# Editing a nanobody against a response regulator

The target was a response regulator from Parasphingorhabdus sp., possibly a single domain of that protein.

Target sequence: MARILIADDDALIGEVVSHILKERGHEVVVADDGAEALEMILLDRPDIIILDNLMPGLKGIEVFTRLQNRTTTATIPVIMLTAQTGRNHMVEAYDAGVTDYMTKPFEPACLADRISDIVDRKCRKLQSSEEPV

Starting nanobody (VHH), numbered sequentially along the chain: EVQLVESGGGVVQPGGSLRLSCAASGSIKNIDILAWYRQAPGKQRELVALIVLGGVRGSADSVKGRFTISRVNAKDTVYLQMNSLRPEDTALYYCYMEEWPGGRSIEYWGQGTLVTVSS

Folding the sequences together gives this model.
């Protein structure tokens, strides 16, 4: 169970991703642009952020950079969504501190699985032991 | 050196209203965030309301529908309209402005104005 913010100006992406994450038991809020996303994050800190790079106003990378400059938000896991392809772009995003990077189009179930992995890693860090895999 | 100066605090009865104002002593060129924070006795400072670039505004759930942030576009002046005040709104209220010149944030804090809501 995590509180997830999705920032994407494509309403269909917001609806589809929100639907599957809610089915997985997560609480979801949706922002339609970068300024709205920043406003929502600062007012009520989410556990995980899904952030489209191309949005009106503040772009996703600009939102990410602002979050990184604040100790209260710098540690929130961020998954960046983008239409840009190429292994070099993914490496650069990871080096900048983005938790994960996915290209569009993507399978909503795959994104939901990555969210579950992030949540599971957080739970393991809070516990003293875990089952062998 | 830019200073933020708050005014408009005071004592008010529950259900009453106050309007806080904040002015900068100089010019801040690239304001990205305008906000009000508050700190009640024995509590941590919390964000109450903000305006983000492009005029997107919001308020914390605890004051939603009661407090409204606004600005005067021609000046670096920001207001907080507080309606339907409750005893739990008693706090020192701080004005906050942030600019983002060249990818780095610069924060400005006021000294605070006291709001007391007492029956």
């Amino acid at each position: 169970m995590a509180r997830i913010l999705i920032a994407d100006d494509d309403a269909l992406i917001g609806e589809v991703v929100s639907h599957i994450l809610k089915e997985r038991g997560h609480e979801v809020v949706v922002a339609d642009d970068g300024a709205e996303a920043l406003e929502m994050i600062l007012l009520d800190r989410p556990d995980i952020i899904i952030l489209d790079n191309l949005m009106p106003g503040l772009k996703g990378i600009e939102v990410f950079t602002r979050l990184q400059n604040r100790t209260t938000t710098a540690t929130i896991p961020v998954i960046m969504l983008t239409a840009q392809t190429g292994r070099n772009h993914m490496v650069e995003a990871y080096d900048a501190g983005v938790t994960d990077y996915m290209t569009k189009p993507f399978e909503p179930a795959c994104l939901a699985d990555r969210i579950s992995d992030i949540v599971d890693r957080k739970c393991r860090k809070l516990q003293s032991s875990e089952e062998p895999v | 050196e830019v200073q933020l100066v708050e005014s408009g605090g005071g004592v008010v009865q529950p259900g009453g209203s106050l309007r806080l104002s904040c002015a900068a002593s100089g010019s801040i060129k690239n304001i990205d965030i305008l906000a009000w924070y508050r700190q009640a006795p024995g509590k941590q400072r919390e964000l109450v309301a903000l305006i983000v670039l492009g005029g997107v505004r919001g308020s914390a759930d605890s004051v939603k529908g009661r407090f409204t942030i606004s600005r005067v576009n021609a000046k670096d002046t920001v207001y907080l309209q507080m309606n339907s005040l409750r005893p739990e709104d008693t706090a020192l209220y701080y004005c906050y402005m942030e600019e983002w010149p060249g990818g780095r944030s610069i924060e400005y804090w006021g000294q605070g104005t006291l709001v007391t809501v007492s029956s």

All structures and binding changes described here were predicted by computation, and none was checked by measurement.

## Step 1: L53I/Y96G

The binder bearing L53I/Y96G was predicted to fall far short of the parent sequence, the best design so far. Binder Leu53 in CDR2 had rested against target Leu58, while Tyr96 in CDR3 had only grazed target Arg70. The variant had no reliable binding pose. Moving the leucine's branch point or removing the aromatic ring could each have been responsible.

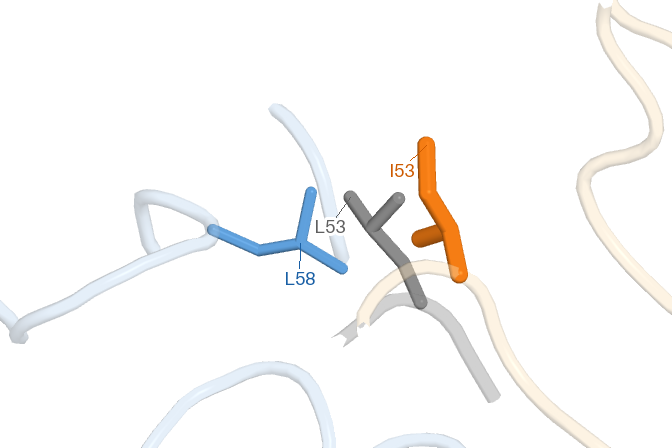
L53I beside target Leu58, with the old side chain gray, the new one orange and target residues blue. In every panel, a dashed line is a polar contact in that particular model; the text goes by what most predictions agree on, which may be fewer bonds.

## Step 2: V52I

For V52I, predicted affinity went up, and the edit was carried forward. Like the valine before it, Ile52 in CDR2 lay against Ala35, Leu38 and Glu39 on a target helix, and its extra carbon may have filled that space better. Binder Trp100 also gained packing with target Leu38 and Leu58 while leaving Thr65. Binder Asp32 lost its salt bridge to target Arg66, apparently an affordable loss.

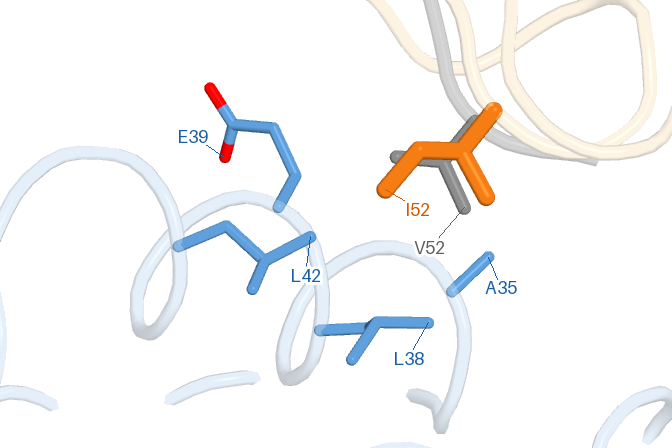
V52I with target Ala35, Leu38, Glu39 and Leu42.

## Step 3: R57I/P101I

Once R57I/P101I went in, the parent sequence was outperformed in predicted binding, so both edits stayed. Neither side chain explained the gain directly: CDR2 position 57 still only brushed target Glu39, and CDR3 position 101 still had no lasting contact. However, the backbone of binder Gly102 gained a hydrogen bond to target Arg66. Removing the proline may have let the loop settle differently, though neither edit was tested alone.

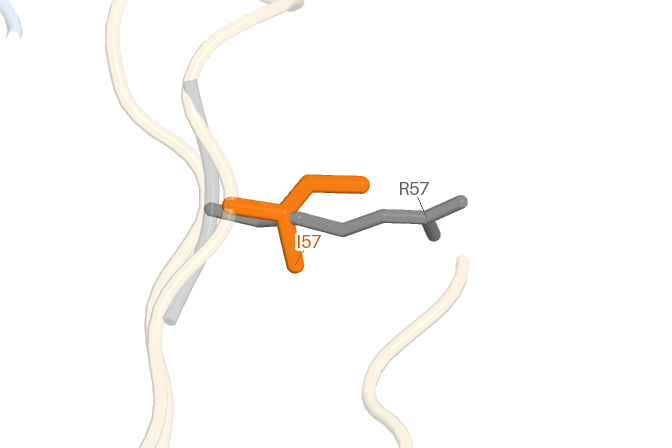
R57I, with no target residue near enough to be drawn.

## Step 4: G58L

What G58L did, basically, was reduce predicted binding sharply. Binder Gly58 in CDR2 had sat at the edge of contact with target Glu39 and Leu43, and with leucine there the complex could not be modelled convincingly. A light contact made by glycine does not necessarily mean there is room for a side chain.

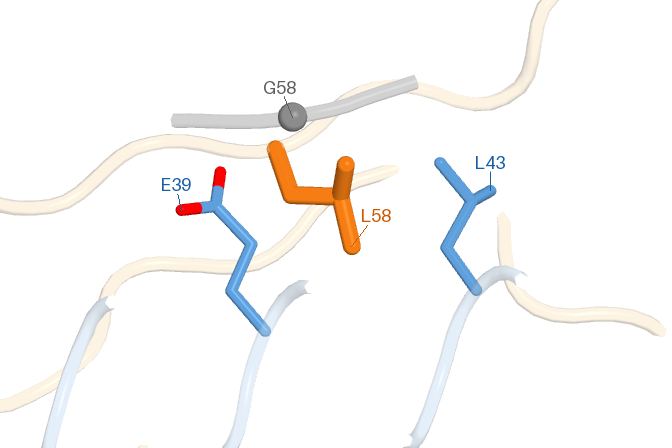
G58L with target Glu39 and Leu43.

## Step 5: G58I

Variant G58I had far lower predicted affinity than the parent sequence. Isoleucine offered a different hydrophobic shape next to target Glu39 and Leu43, but again no dependable pose emerged. Its branching close to the backbone would make it awkward wherever space is tight.

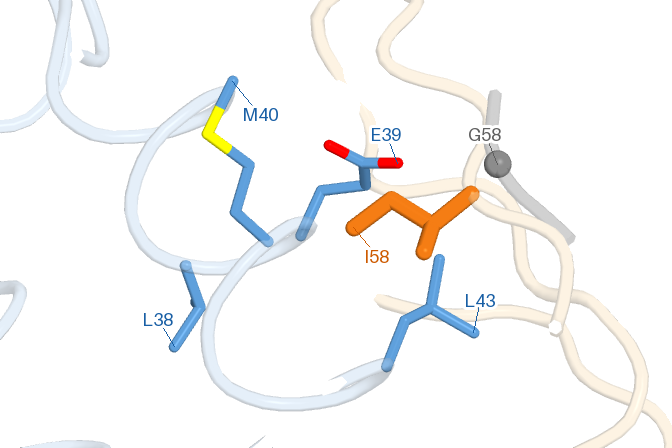
G58I laid onto the parent's pose, with target Leu38, Glu39, Met40 and Leu43.

## Step 6: G58K

The binder with G58K was expected to bind much less avidly than the parent sequence. Lysine might in principle have paired with target Glu39, yet the variant had no credible pose. Since both hydrophobic and charged replacements fared poorly, the position probably needed glycine's small size or backbone freedom.

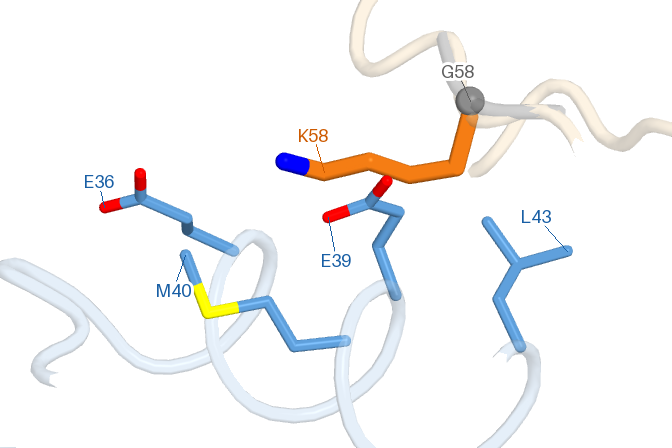
G58K laid onto the parent's pose, with target Glu36, Glu39, Met40 and Leu43.

## Step 7: I52N/G58S

The binder bearing I52N/G58S underperformed the parent sequence by a wide predicted margin. Asparagine put a polar amide where binder Ile52 had packed against target Leu38 and Glu39, and serine added a small side chain at binder position 58. No trustworthy pose remained. Either edit might have done the damage, so serine's own effect stayed unknown.

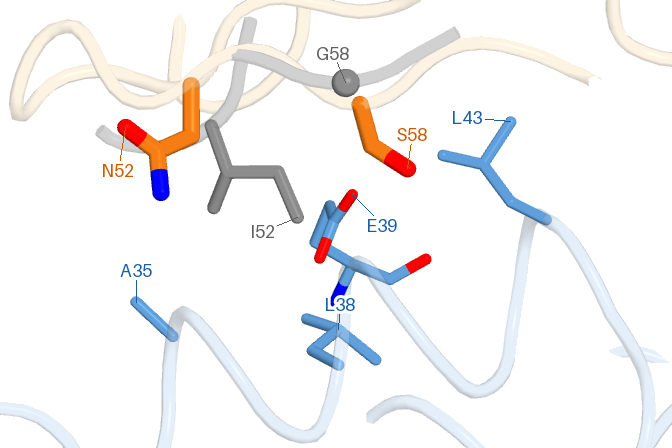
I52N/G58S laid onto the parent's pose, with target Ala35, Leu38, Glu39 and Leu43.

## Step 8: I57A/G103P

For I57A/G103P, predicted affinity went steeply down. Binder position 57 still skimmed target Glu39. In CDR3, Gly103 had formed a backbone hydrogen bond with target Asn69, whereas proline, which is rigid and lacks an amide hydrogen, only grazed Thr65 and Asn69. Binder Trp100 left target Leu38 and Leu58, and the Gly102 bond to Arg66 disappeared.

The returning Asp32 salt bridge and added packing by binder Ile52 and Val56 did not compensate. A distorted CDR3 was a plausible cause, although I57A could have contributed.

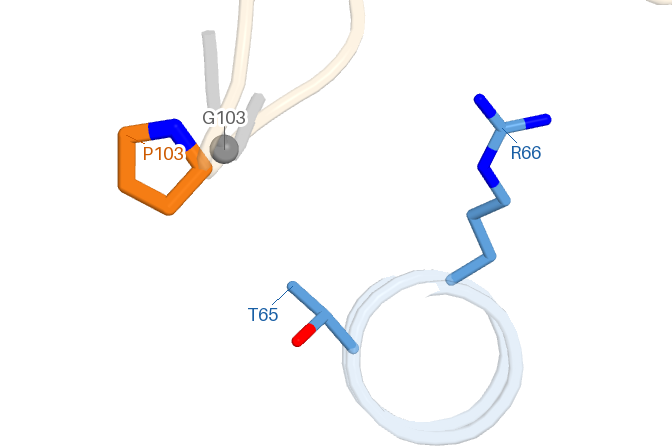
G103P with target Thr65 and Arg66.

## Step 9: G102L

With G102L in place, the parent sequence remained by far the better predicted binder. Binder Gly102 had hydrogen-bonded to target Arg66 through its backbone, but leucine made no persistent contact. Binder Gly103 picked up a backbone bond to Arg66 while Arg104 lost its own. This reshuffling suggested that glycine allowed a loop shape that leucine could not easily adopt.

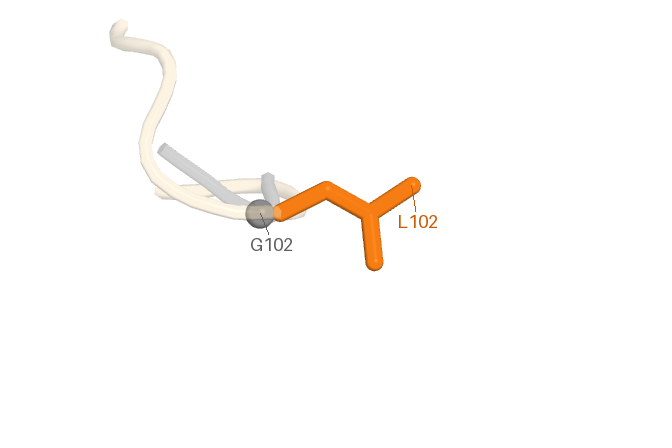
G102L, with no target residue near enough to be drawn.

## Step 10: S59I

What S59I did was weaken predicted binding severely. Binder Ser59 in CDR2 had only just reached target Leu43. A hydrophobic partner for that leucine might seem attractive, but isoleucine left the binder without a well-defined pose. So slight an original contact did little to explain the loss.

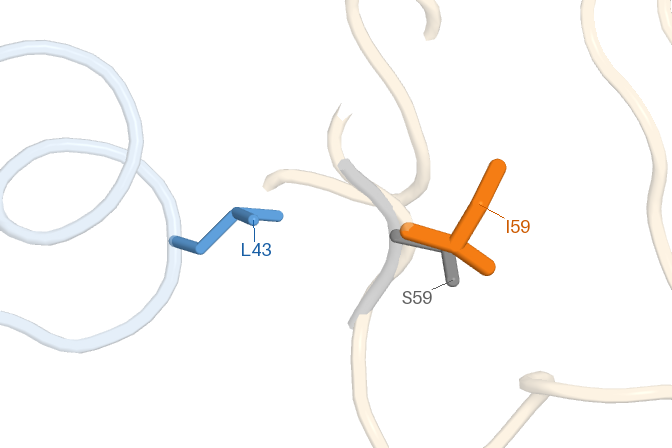
S59I with target Leu43.

## Step 11: E98G/S105K

Variant E98G/S105K showed much lower predicted affinity than the parent sequence. In CDR3, Glu98 had formed a salt bridge with target Arg70, and Ser105 had hydrogen-bonded to target Arg66 and Asn69. The edits removed a negative charge and added a positive one near those arginines, and no convincing pose was found. Their separate effects could not be read from this pair.

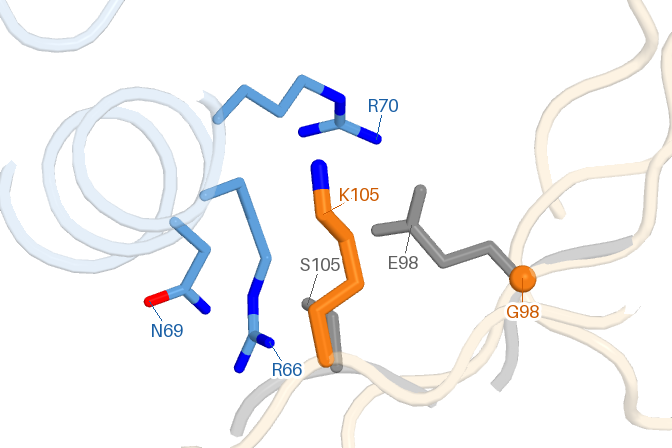
E98G/S105K laid onto the parent's pose, with target Arg66, Asn69 and Arg70.

## Step 12: E98G

The binder with E98G alone was expected to bind far less avidly than the parent sequence. Without the glutamate that paired with target Arg70, it too lacked a reliable pose. This edit was therefore sufficient for a loss like the previous one, leaving the effect of S105K unresolved.

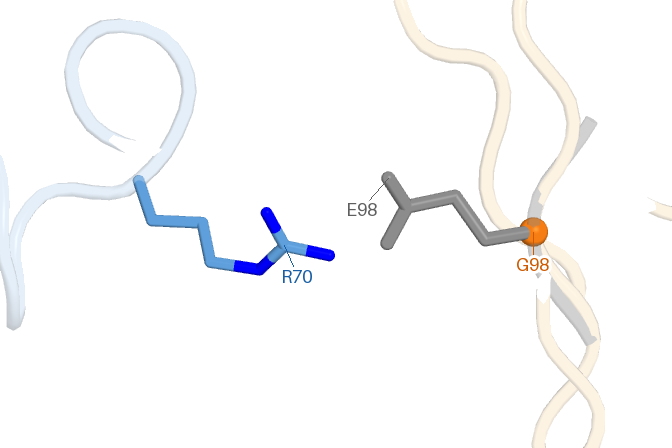
E98G laid onto the parent's pose, with target Arg70.

## Step 13: L50M/S59R

The binder bearing L50M/S59R was predicted to perform much worse than the parent sequence. In CDR2, Leu50 had packed against target Glu39 and Leu43, while methionine contacted Glu39 and Leu42 instead. Binder Arg59 only brushed Glu39 and Leu43, forming no salt bridge. Losing the packing on Leu43 may have mattered, but these modest shifts did not clearly account for so large a drop.

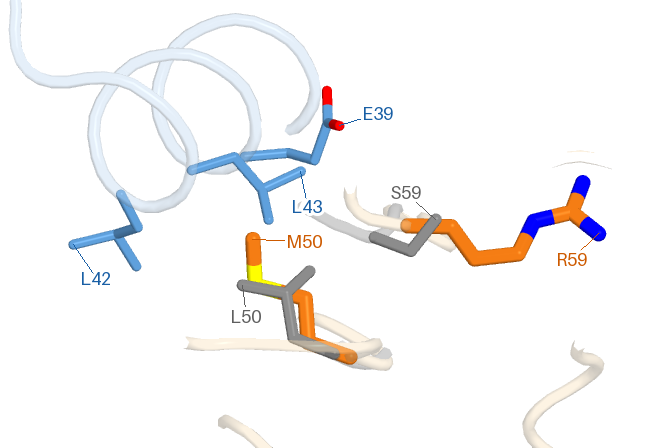
L50M/S59R with target Glu39, Leu42 and Leu43.

## Step 14: G103R

For G103R, predicted affinity rose, and the variant became the parent sequence. Binder Arg103 kept the backbone hydrogen bond to target Asn69, packed against Thr65 and added a hydrogen bond to the backbone of Asp95. Arginine suits such a role, since its long stem can lie along a surface while its tip donates hydrogen bonds. Unlike proline, it probably extended the interface without upsetting the loop.

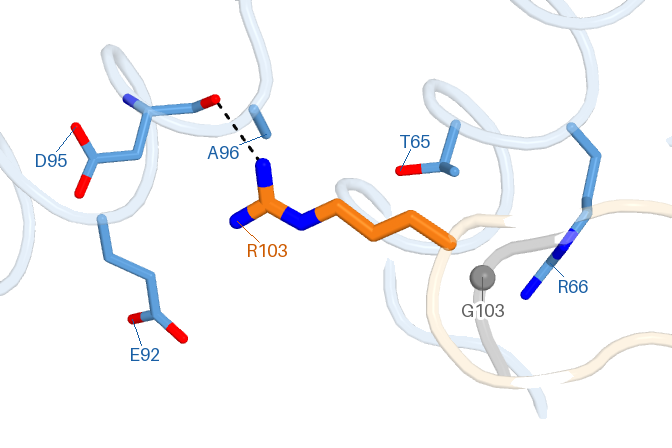
G103R with target Thr65, Arg66, Glu92, Asp95 and Ala96.

## Step 15: E98D

When E98D went ahead, the parent sequence was left as much the stronger predicted binder. Aspartate preserved the salt bridge to target Arg70. However, binder Arg103 lost its contacts with target Thr65 and Asp95, and Arg104 lost its backbone bond to Arg66. Reaching Arg70 with a shorter side chain may have pulled CDR3 out of position. Together with E98G, this suggested that length mattered as well as charge.

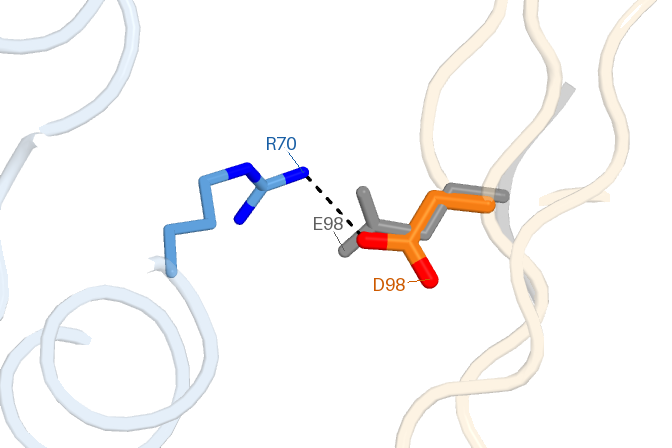
E98D with target Arg70.

## Step 16: L50M/S105Q

What L50M/S105Q did, basically, was lower predicted binding. Binder Met50 touched target Glu39, Leu42 and Leu43, where leucine in this parent had packed only against Leu43. Binder Gln105 retained serine's hydrogen bonds to target Arg66 and Asn69 and its packing on Asn69. The contacts thus did not explain the decline. Both variants containing L50M fared worse, but methionine was never tested alone.

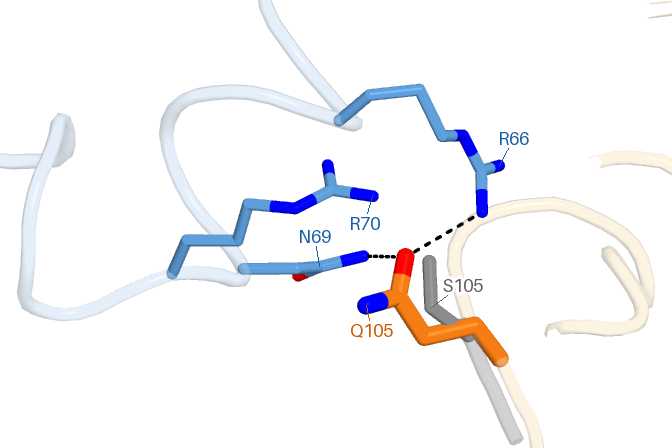
S105Q with target Arg66, Asn69 and Arg70.

## Step 17: I52F/R103K

Variant I52F/R103K had far lower predicted affinity than the parent sequence and no dependable pose. Phenylalanine may have been too bulky where binder Ile52 met target Leu38 and Glu39. Lysine kept the charge of binder Arg103, which had contacted target Thr65, Asn69 and Asp95, but lacked its broad hydrogen-bonding tip. Neither explanation could be singled out.

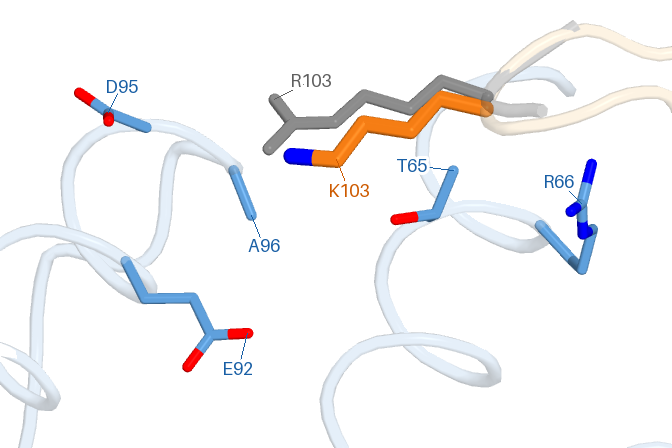
R103K laid onto the parent's pose, with target Thr65, Arg66, Glu92, Asp95 and Ala96.

## Step 18: S59Q

The binder with S59Q was expected to bind about as avidly as the parent sequence, and the edit was not kept. Glutamine, like serine, only skimmed target Leu43. Its tolerance suggested that size alone had not been isoleucine's problem at binder position 59, and that hydrophobicity or branching near the backbone mattered more.

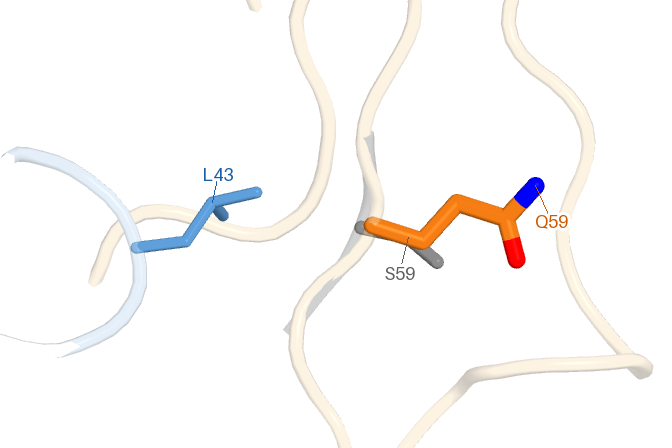
S59Q with target Leu43.

## What the predictions favor for this target

The best design carried V52I/R57I/P101I/G103R. It was predicted to bind far better than the starting nanobody, with a confidently modelled interface.

Its sequence was: EVQLVESGGGVVQPGGSLRLSCAASGSIKNIDILAWYRQAPGKQRELVALIILGGVIGSADSVKGRFTISRVNAKDTVYLQMNSLRPEDTALYYCYMEEWIGRRSIEYWGQGTLVTVSS

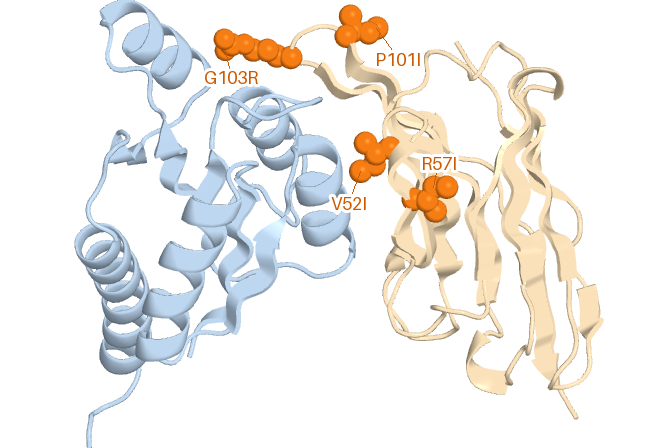
The whole final complex, with the target pale blue, the binder pale orange and side chains that differ from the start shown as orange spheres.

On the target helix running through Ala35 to Leu43, the predictions favored aliphatic side chains, supplied by binder Leu47, Leu50, Ile52 and Val56. Isoleucine did better than valine at position 52. Binder Leu53 covered target Leu58, and Trp100 spanned Leu38, Leu58 and Arg66. Binder Ile57 and Ile101 helped as a pair, with little direct contact.

Around target Arg66, Asn69 and Arg70, the predictions favored a precisely placed, polar CDR3. That meant glutamate at position 98 for Arg70, glycine at 102 for a backbone bond to Arg66, and arginine at 103 to reach Thr65 and the Asp95 backbone. The Arg104 backbone and Ser105 completed this hydrogen-bonding network.

The predictions argued against sizeable side chains at binder position 58, isoleucine at 59, leucine at 102, and shortening or removing the side chain of Glu98. Asparagine or phenylalanine at 52, methionine at 50, and proline or lysine at 103 appeared only in poorer double variants, so the case against each was less certain.